# Side-chain recognition between a nanobody and a MerR regulator

The target, a DNA-binding transcriptional MerR regulator from Comamonadaceae (possibly a single domain of it): MRIGELARRTGTTPKALRLYEARGLLGTVARAGSYRQYGEQDVVQVQLIRQAQALGFRLSQLDGLNALHTPAGWTHIATLVATRRAAVARELERLQALAHELATLEAQLHTCDSHPLHLPCAA

The starting nanobody (VHH): QVQLQESGGGLVQPGGSLRLSCAASGLTRSPGYMGWFRQAPGKEREFVAMILWLFNITDYADSVKGRFTISRDNGKNTVYLQMDSLKPEDTAVYYCAASRYWNPLFRGLGAYDSWGQGTQVTVSS

Here is the predicted structure of the unmutated complex.
Amino acid sequence: MRIGELARRTGTTPKALRLYEARGLLGTVARAGSYRQYGEQDVVQVQLIRQAQALGFRLSQLDGLNALHTPAGWTHIATLVATRRAAVARELERLQALAHELATLEAQLHTCDSHPLHLPCAA
Amino acid sequence: QVQLQESGGGLVQPGGSLRLSCAASGLTRSPGYMGWFRQAPGKEREFVAMILWLFNITDYADSVKGRFTISRDNGKNTVYLQMDSLKPEDTAVYYCAASRYWNPLFRGLGAYDSWGQGTQVTVSS
């Protein structure tokens, strides 16, 4: 299949696919004469790249995808996933603390007797 | 040491359904991907479907696309093949296969480290 068909089937763009190729994430792309030829296995590879990006990995972090056929490549991806999960956990804690601070401030801006929104009173 | 055990094969009428299961044992961790192949009498073993454990990405042979669905159980290292709208040409021995690591040439037989014994599926008119 050509790049336009690959882009359509994977929900990407030819520009994104050329970027993936330039970064070595698609492996060696076969050619028939002057035309790039993509197979069904390239659809799976592009889907893998897209799923990783949806989880917040930057494209520069995905060099290990080419090495997933090795134990070292799996270890690298496992480390990236663990690092990302820890970062998300820290952001969750930060957002929870912020929500608490906002609830406290909201309560401080009201008195028990006068606010029409039924917000908690400041203690 | 990975052992794969297929089940769920049998005799079915055209248009019927079967669900194959493949349980993997002897794994120290989840497989990289698992797939199904089939071999009809007098023919070579051919790719049917694959599921990649990472993100549950799937692929299907054109001959089964839209009729067969591969899925897996996160807790059991088990893969399933739901086969709907079965045709006489689907008659074959179905083999489960697994690989520890991703291989982008996953439609080829050489991309798999372990094979099951096979289960017979017969679709008779």

The site was largely helical. Target residues V44, L48, A52 and L55 formed a nonpolar strip, bordered by Q47 and Q51 and preceded by the polar E40, Q41 and D42. Nearby lay a target loop containing L68, H69 and T70, followed by the helical P71, W74 and I77. A second loop carried L26, G27 and T28. The nanobody engaged this surface mainly through CDR2 and CDR3.

Residues are numbered sequentially along each chain, without an antibody numbering scheme. Each variant carried one substitution in the nanobody and was compared with the working design, the best one up to that point. All structures and outcomes were computed, and none rests on a binding measurement.

## 1. I57N

Substituting I57N in CDR2 was expected to reduce affinity. The isoleucine had rested against target residues V44, Q47 and L48, whereas the asparagine variant could not be placed reliably. A polar amide is probably a poor replacement for hydrocarbon over valine and leucine, which offer it no side-chain hydrogen bonds.

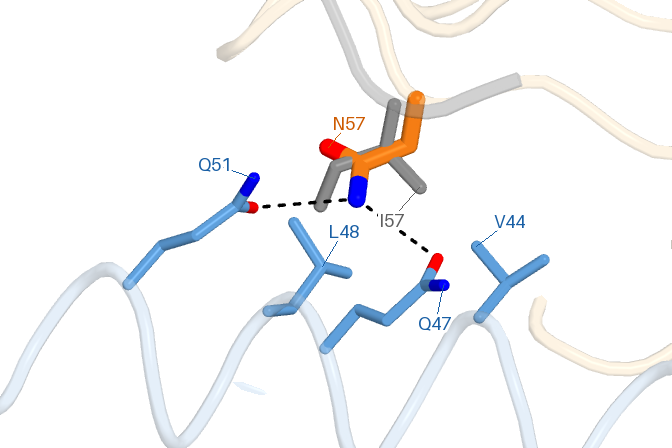
I57N beside target V44, Q47, L48 and Q51, with the old side chain in gray, the new in orange and target residues in blue. These views use one predicted model apiece and draw its polar contacts as dashes; the text counts only contacts that most of the models share.

## 2. L54V

Affinity was also expected to fall with L54V in CDR2. Leucine had touched target L48, but the model gave no dependable position for valine. Valine is shorter and branches next to the backbone, so it may have lacked the reach or shape for this contact.

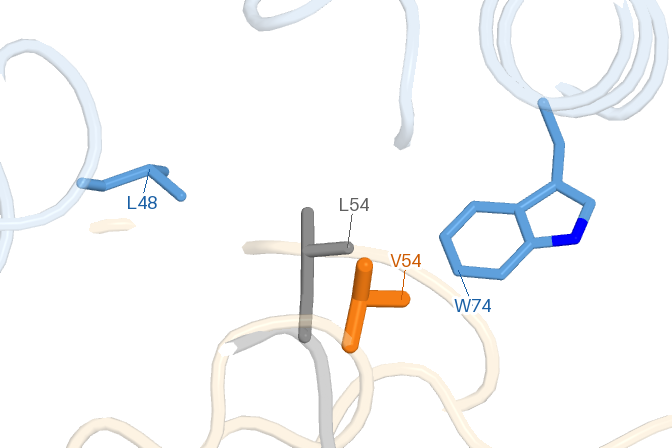
L54V with target L48 and W74.

## 3. P104Y

The CDR3 substitution P104Y left expected affinity essentially unchanged. Proline had formed a backbone hydrogen bond to target Q41. Tyrosine instead lay against G27, Q41 and D42 and hydrogen-bonded to D42. These additional contacts brought no net benefit, and the starting sequence remained the working design.

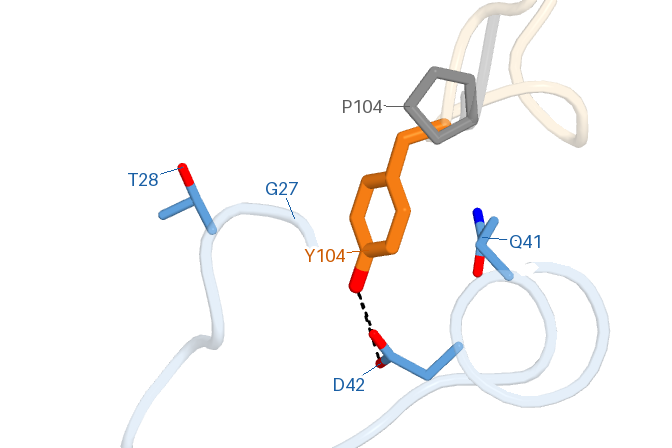
P104Y with target G27, T28, Q41 and D42.

## 4. P104R

At the same position, P104R was expected to enhance affinity and was carried forward. Arginine gave up the proline's hydrogen bond and extended to target L26 and Q45. Nanobody F106 and R107 gained backbone hydrogen bonds to Q41, and W102 reached L48, although F55 lost contact with A52. Since tyrosine had not helped, removing proline was apparently insufficient. The long, flexible arginine may have let CDR3 settle more favorably.

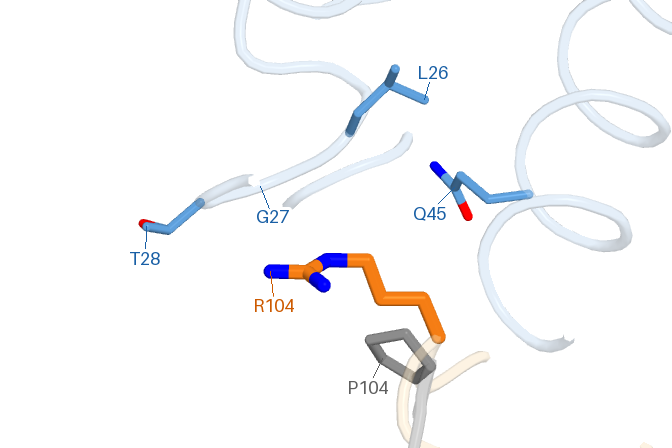
P104R with target L26, G27, T28 and Q45.

## 5. Y101R

Introducing Y101R in CDR3 was expected to reduce affinity. Tyrosine had lain against target H69, P71 and W74, and its replacement left the binding geometry uncertain. This patch of rings has no acidic side chain to pair with arginine, which may explain why the charge was unwelcome.

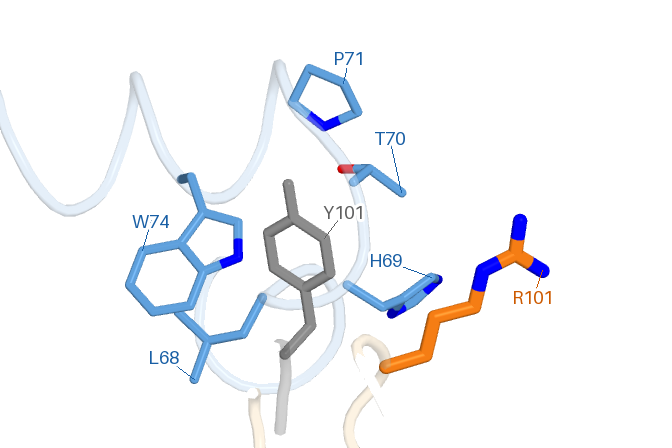
Y101R with target L68, H69, T70, P71 and W74.

## 6. F55T

A loss of affinity was expected for F55T in CDR2. Phenylalanine had spanned target L48, Q51 and L55, while threonine touched only Q51. Nanobody L52 also lost L48, although I57 gained Q51. The small, polar side chain probably left the two target leucines poorly covered.

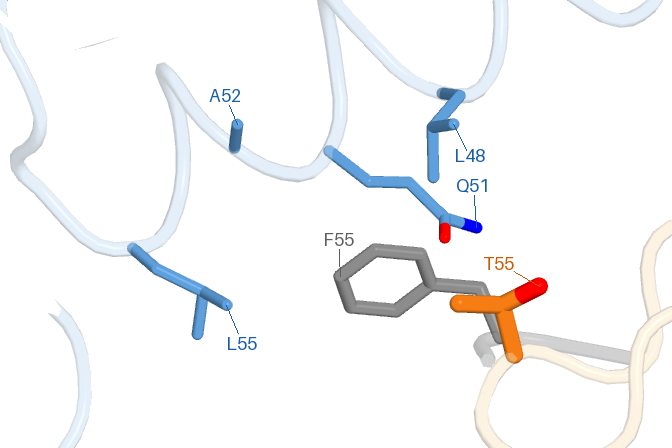
F55T with target L48, Q51, A52 and L55.

## 7. D59N

D59N, in CDR2, was expected to enhance affinity and joined R104 in the working design. Aspartate had placed a negative charge near target E40. Asparagine, similar in size but neutral, hydrogen-bonded to E40 and retained contact with V44. Turning a repulsion into a hydrogen bond was the likeliest source of the gain.

Other contacts shifted too. Nanobody R104 bonded to the backbone of target L26, F55 regained A52 and F106 met E40, while W102 lost its contacts with Q45 and L48.

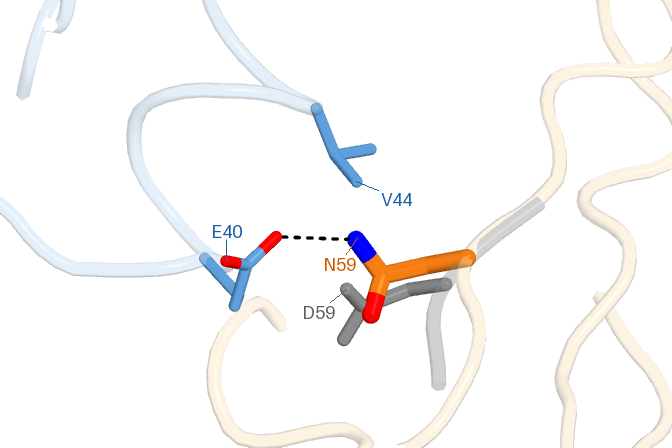
D59N with target E40 and V44.

## 8. F55Y

With F55Y, affinity was expected to drop sharply. Tyrosine preserved the phenylalanine's contacts with target L48, Q51 and L55 but lost A52, and nanobody L52 and L54 both came away from L48. The added hydroxyl may have displaced the ring and disturbed its CDR2 neighbors. Gains elsewhere, including a salt bridge from framework K65 to target E40, did not compensate.

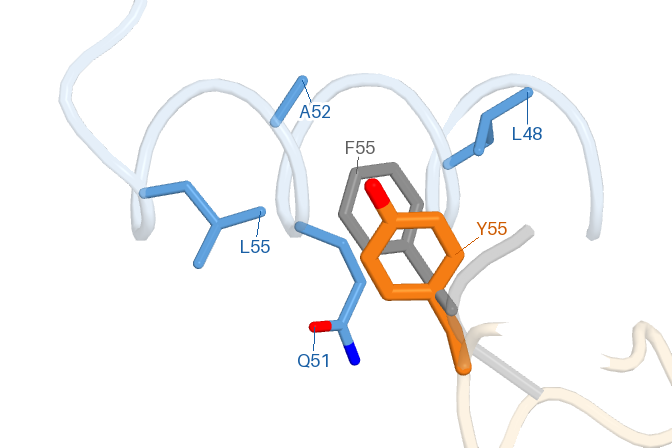
F55Y with target L48, Q51, A52 and L55.

## 9. I57Y

I57Y was expected to reduce affinity substantially. Tyrosine hydrogen-bonded to target Q51 and the backbone of Q47 and still touched L48, but it abandoned the isoleucine's contact with V44. Nanobody L54 lost L48, and R104 lost its bond to L26. Although W102 gained contacts, the bulky ring seemed to buy its hydrogen bonds at the cost of the surrounding fit.

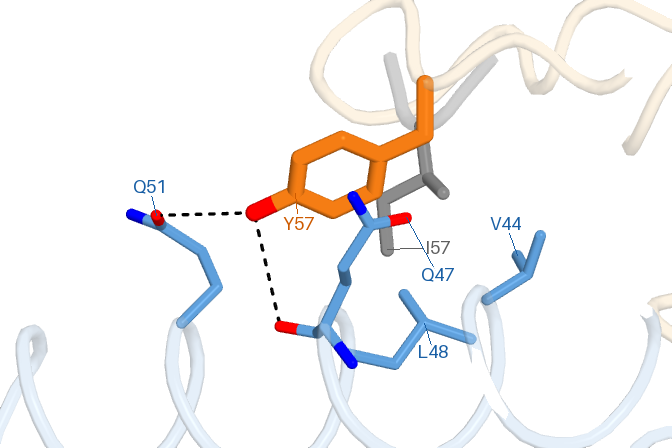
I57Y with target V44, Q47, L48 and Q51.

## 10. Y101L

An enhancement of affinity was expected from Y101L, which was added to the working design. Leucine kept the tyrosine's contacts with target H69, T70 and P71 but no longer touched W74. No new contact accounted for the improvement. A compact nonpolar side chain may simply have fitted this loop better than either tyrosine or the long, charged arginine.

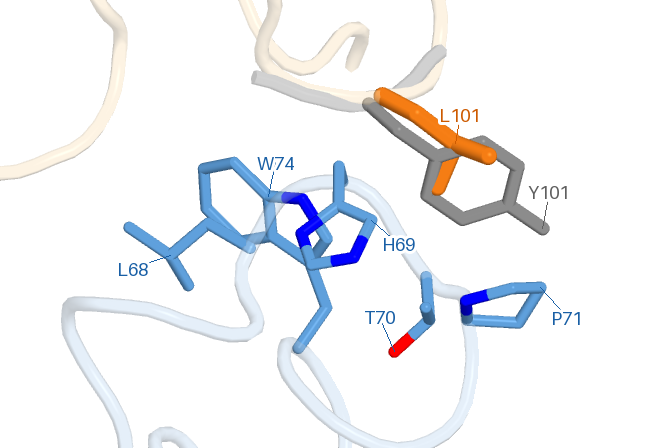
Y101L with target L68, H69, T70, P71 and W74.

## 11. W102L

The neighboring CDR3 substitution W102L was expected to reduce affinity. Tryptophan had bridged target V44 and L68 and made a backbone-to-backbone hydrogen bond with L68. Leucine retained both interactions with L68 but lost V44, suggesting that it was too small to span the gap.

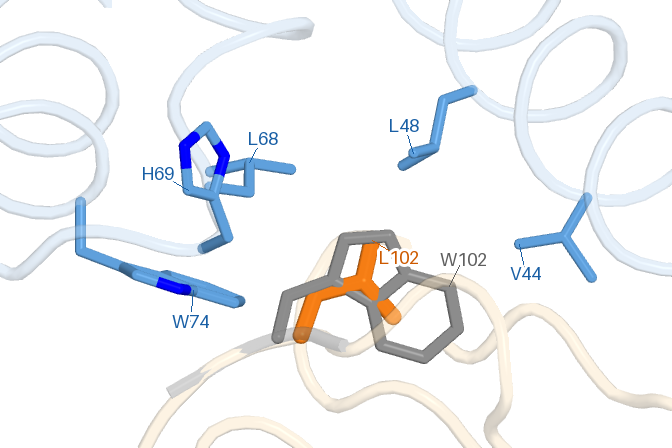
W102L with target V44, L48, L68, H69 and W74.

## 12. W102F

For W102F, expected affinity was about the same. Phenylalanine reproduced the contacts with target V44 and L68, including the backbone hydrogen bond. Nanobody F106 gained Q41 here and with leucine alike, so reaching V44 was the more plausible distinction between the two variants. A single aromatic ring appeared sufficient, but the working design kept W102.

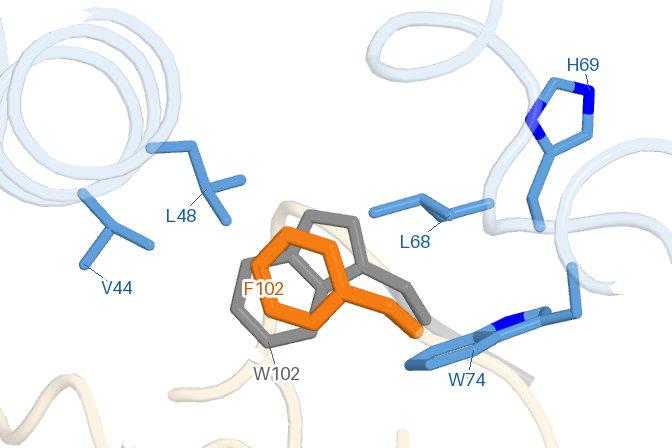
W102F with target V44, L48, L68, H69 and W74.

## 13. L52V

L52V in CDR2 was expected to cause a large reduction in affinity. In the working design, leucine contacted both target L48 and W74. Valine merely grazed V44 and L48 and no longer reached W74. Losing one carbon probably loosened the fit between these nonpolar surfaces.

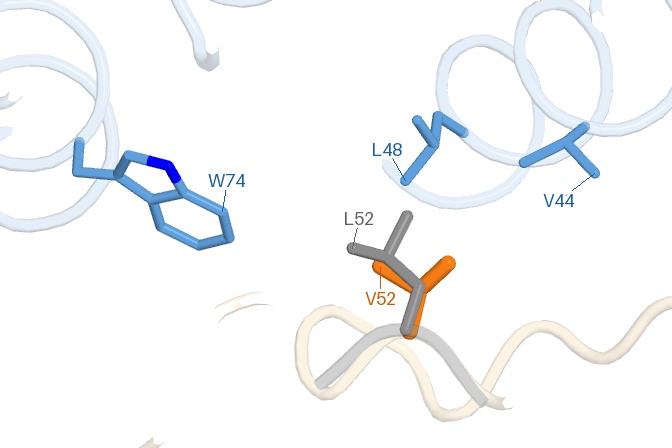
L52V with target V44, L48 and W74.

## 14. I57V

Little change in affinity was expected from I57V. Valine maintained the isoleucine's contacts with target V44, Q47 and L48. Unlike asparagine and tyrosine, it preserved a compact hydrocarbon branched next to the backbone, which seemed more important here than exact length. I57 stayed in the working design.

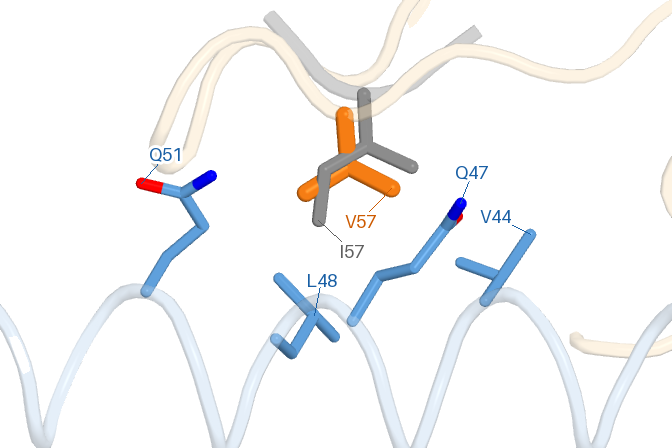
I57V with target V44, Q47, L48 and Q51.

## 15. L54Y

Affinity was expected to be much lower with L54Y. By this stage, leucine contacted target L48, W74 and I77, of which tyrosine retained only W74. Nanobody F55 gained a backbone hydrogen bond to Q51 but lost A52 and L55, and I57 lost V44. The larger ring apparently shifted CDR2 along the helix. Together with the valine result, this suggested a space closely matched to leucine.

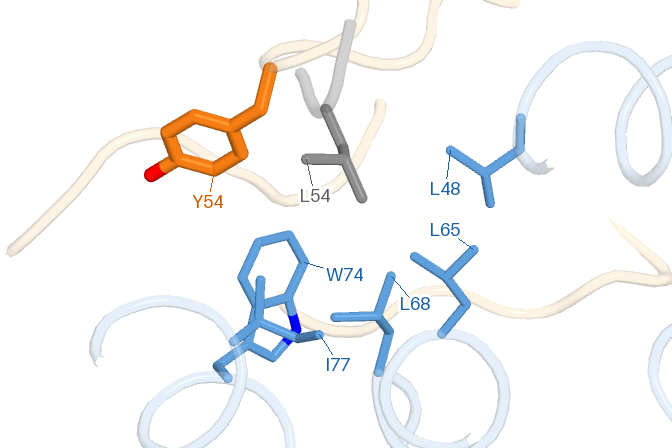
L54Y with target L48, L65, L68, W74 and I77.

## 16. L52W

L52W was expected to reduce affinity markedly. Tryptophan kept the leucine's contacts with target L48 and W74 and added L68. However, nanobody L54 lost L48, and F55 lost Q51 and A52. Where valine had seemed too small, tryptophan seemed too large, extending its own contacts at the expense of its neighbors.

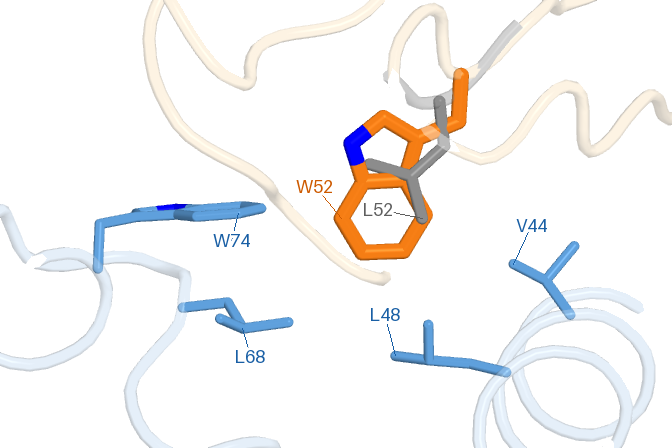
L52W with target V44, L48, L68 and W74.

## 17. L101F

The substitution L101F was expected to lower affinity. Phenylalanine touched target H69, T70 and P71, as leucine had, and restored contact with W74. The contacts alone did not explain the loss. Because both phenylalanine and tyrosine ranked below leucine, ring size or shape was a likelier liability than the tyrosine hydroxyl alone.

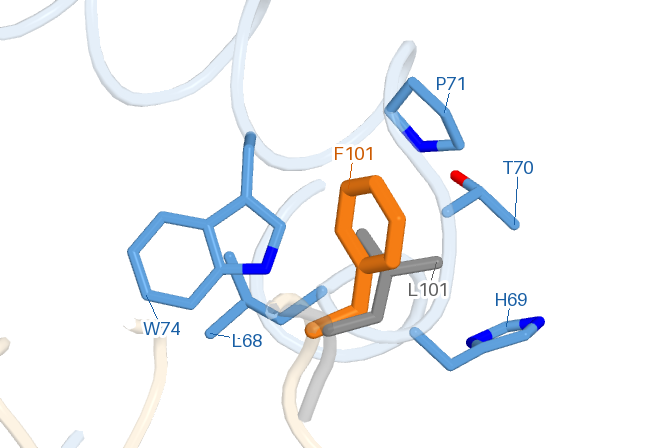
L101F with target L68, H69, T70, P71 and W74.

## 18. R107N

R107N in CDR3 had no appreciable effect on expected affinity. Arginine had lain against target E40 and formed a salt bridge with it, whereas asparagine made no persistent target contact. Nanobody M50 gained contact with V44. The salt bridge may have contributed little, as is common when water competes for charged groups. The working design retained R107.

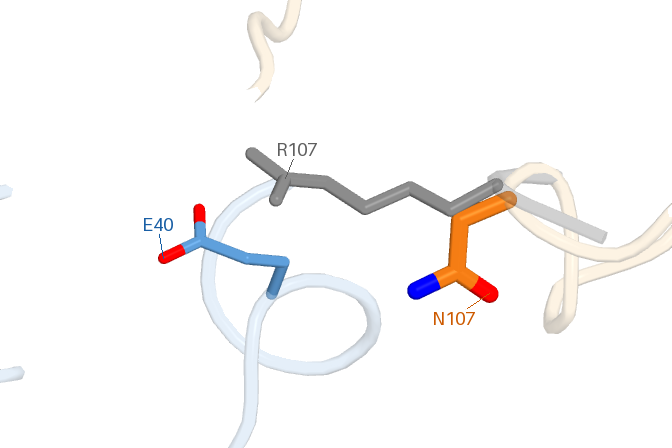
R107N with target E40.

## The resulting design

The best design combined D59N, Y101L and P104R. Its interface was modelled with confidence, and its predicted affinity was far higher than that of the starting nanobody.

Final sequence: QVQLQESGGGLVQPGGSLRLSCAASGLTRSPGYMGWFRQAPGKEREFVAMILWLFNITNYADSVKGRFTISRDNGKNTVYLQMDSLKPEDTAVYYCAASRLWNRLFRGLGAYDSWGQGTQVTVSS

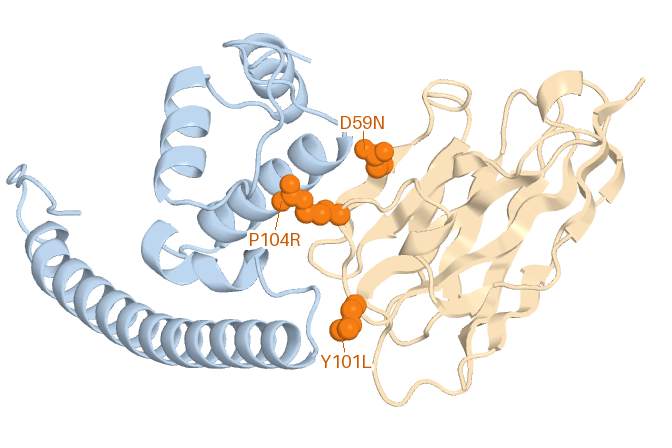
The final complex, with the target in pale blue, the nanobody in pale orange and the side chains that differ from the start as orange spheres.

## What the target asks of a binder

The predictions favored a closely fitted nonpolar CDR2 surface around target L48. Leucines at nanobody positions 52 and 54 joined L48 to W74, and both smaller and larger replacements fared worse. Position 55 favored phenylalanine along target L48, Q51, A52 and L55, while position 57 accepted isoleucine or valine over V44, Q47 and L48.

In CDR3, the predictions favored leucine at position 101 against target H69, T70 and P71, and an aromatic residue at 102 to bridge V44 and L68. Arginine was preferred at 104, where it reached the backbone of target L26. Near target E40, a neutral hydrogen-bond donor at CDR2 position 59 was preferred to an acid, while the salt bridge from 107 appeared dispensable. Nanobody F106 also contacted E40 and V44 but was not varied.

The features to avoid, according to these predictions, were a negative charge at 59, polar groups at 55 or 57, arginine or an aromatic ring at 101, and side chains too short or too bulky for the CDR2 cluster. Added contacts and hydrogen bonds were unreliable guides, especially when neighboring residues lost their hold on the target.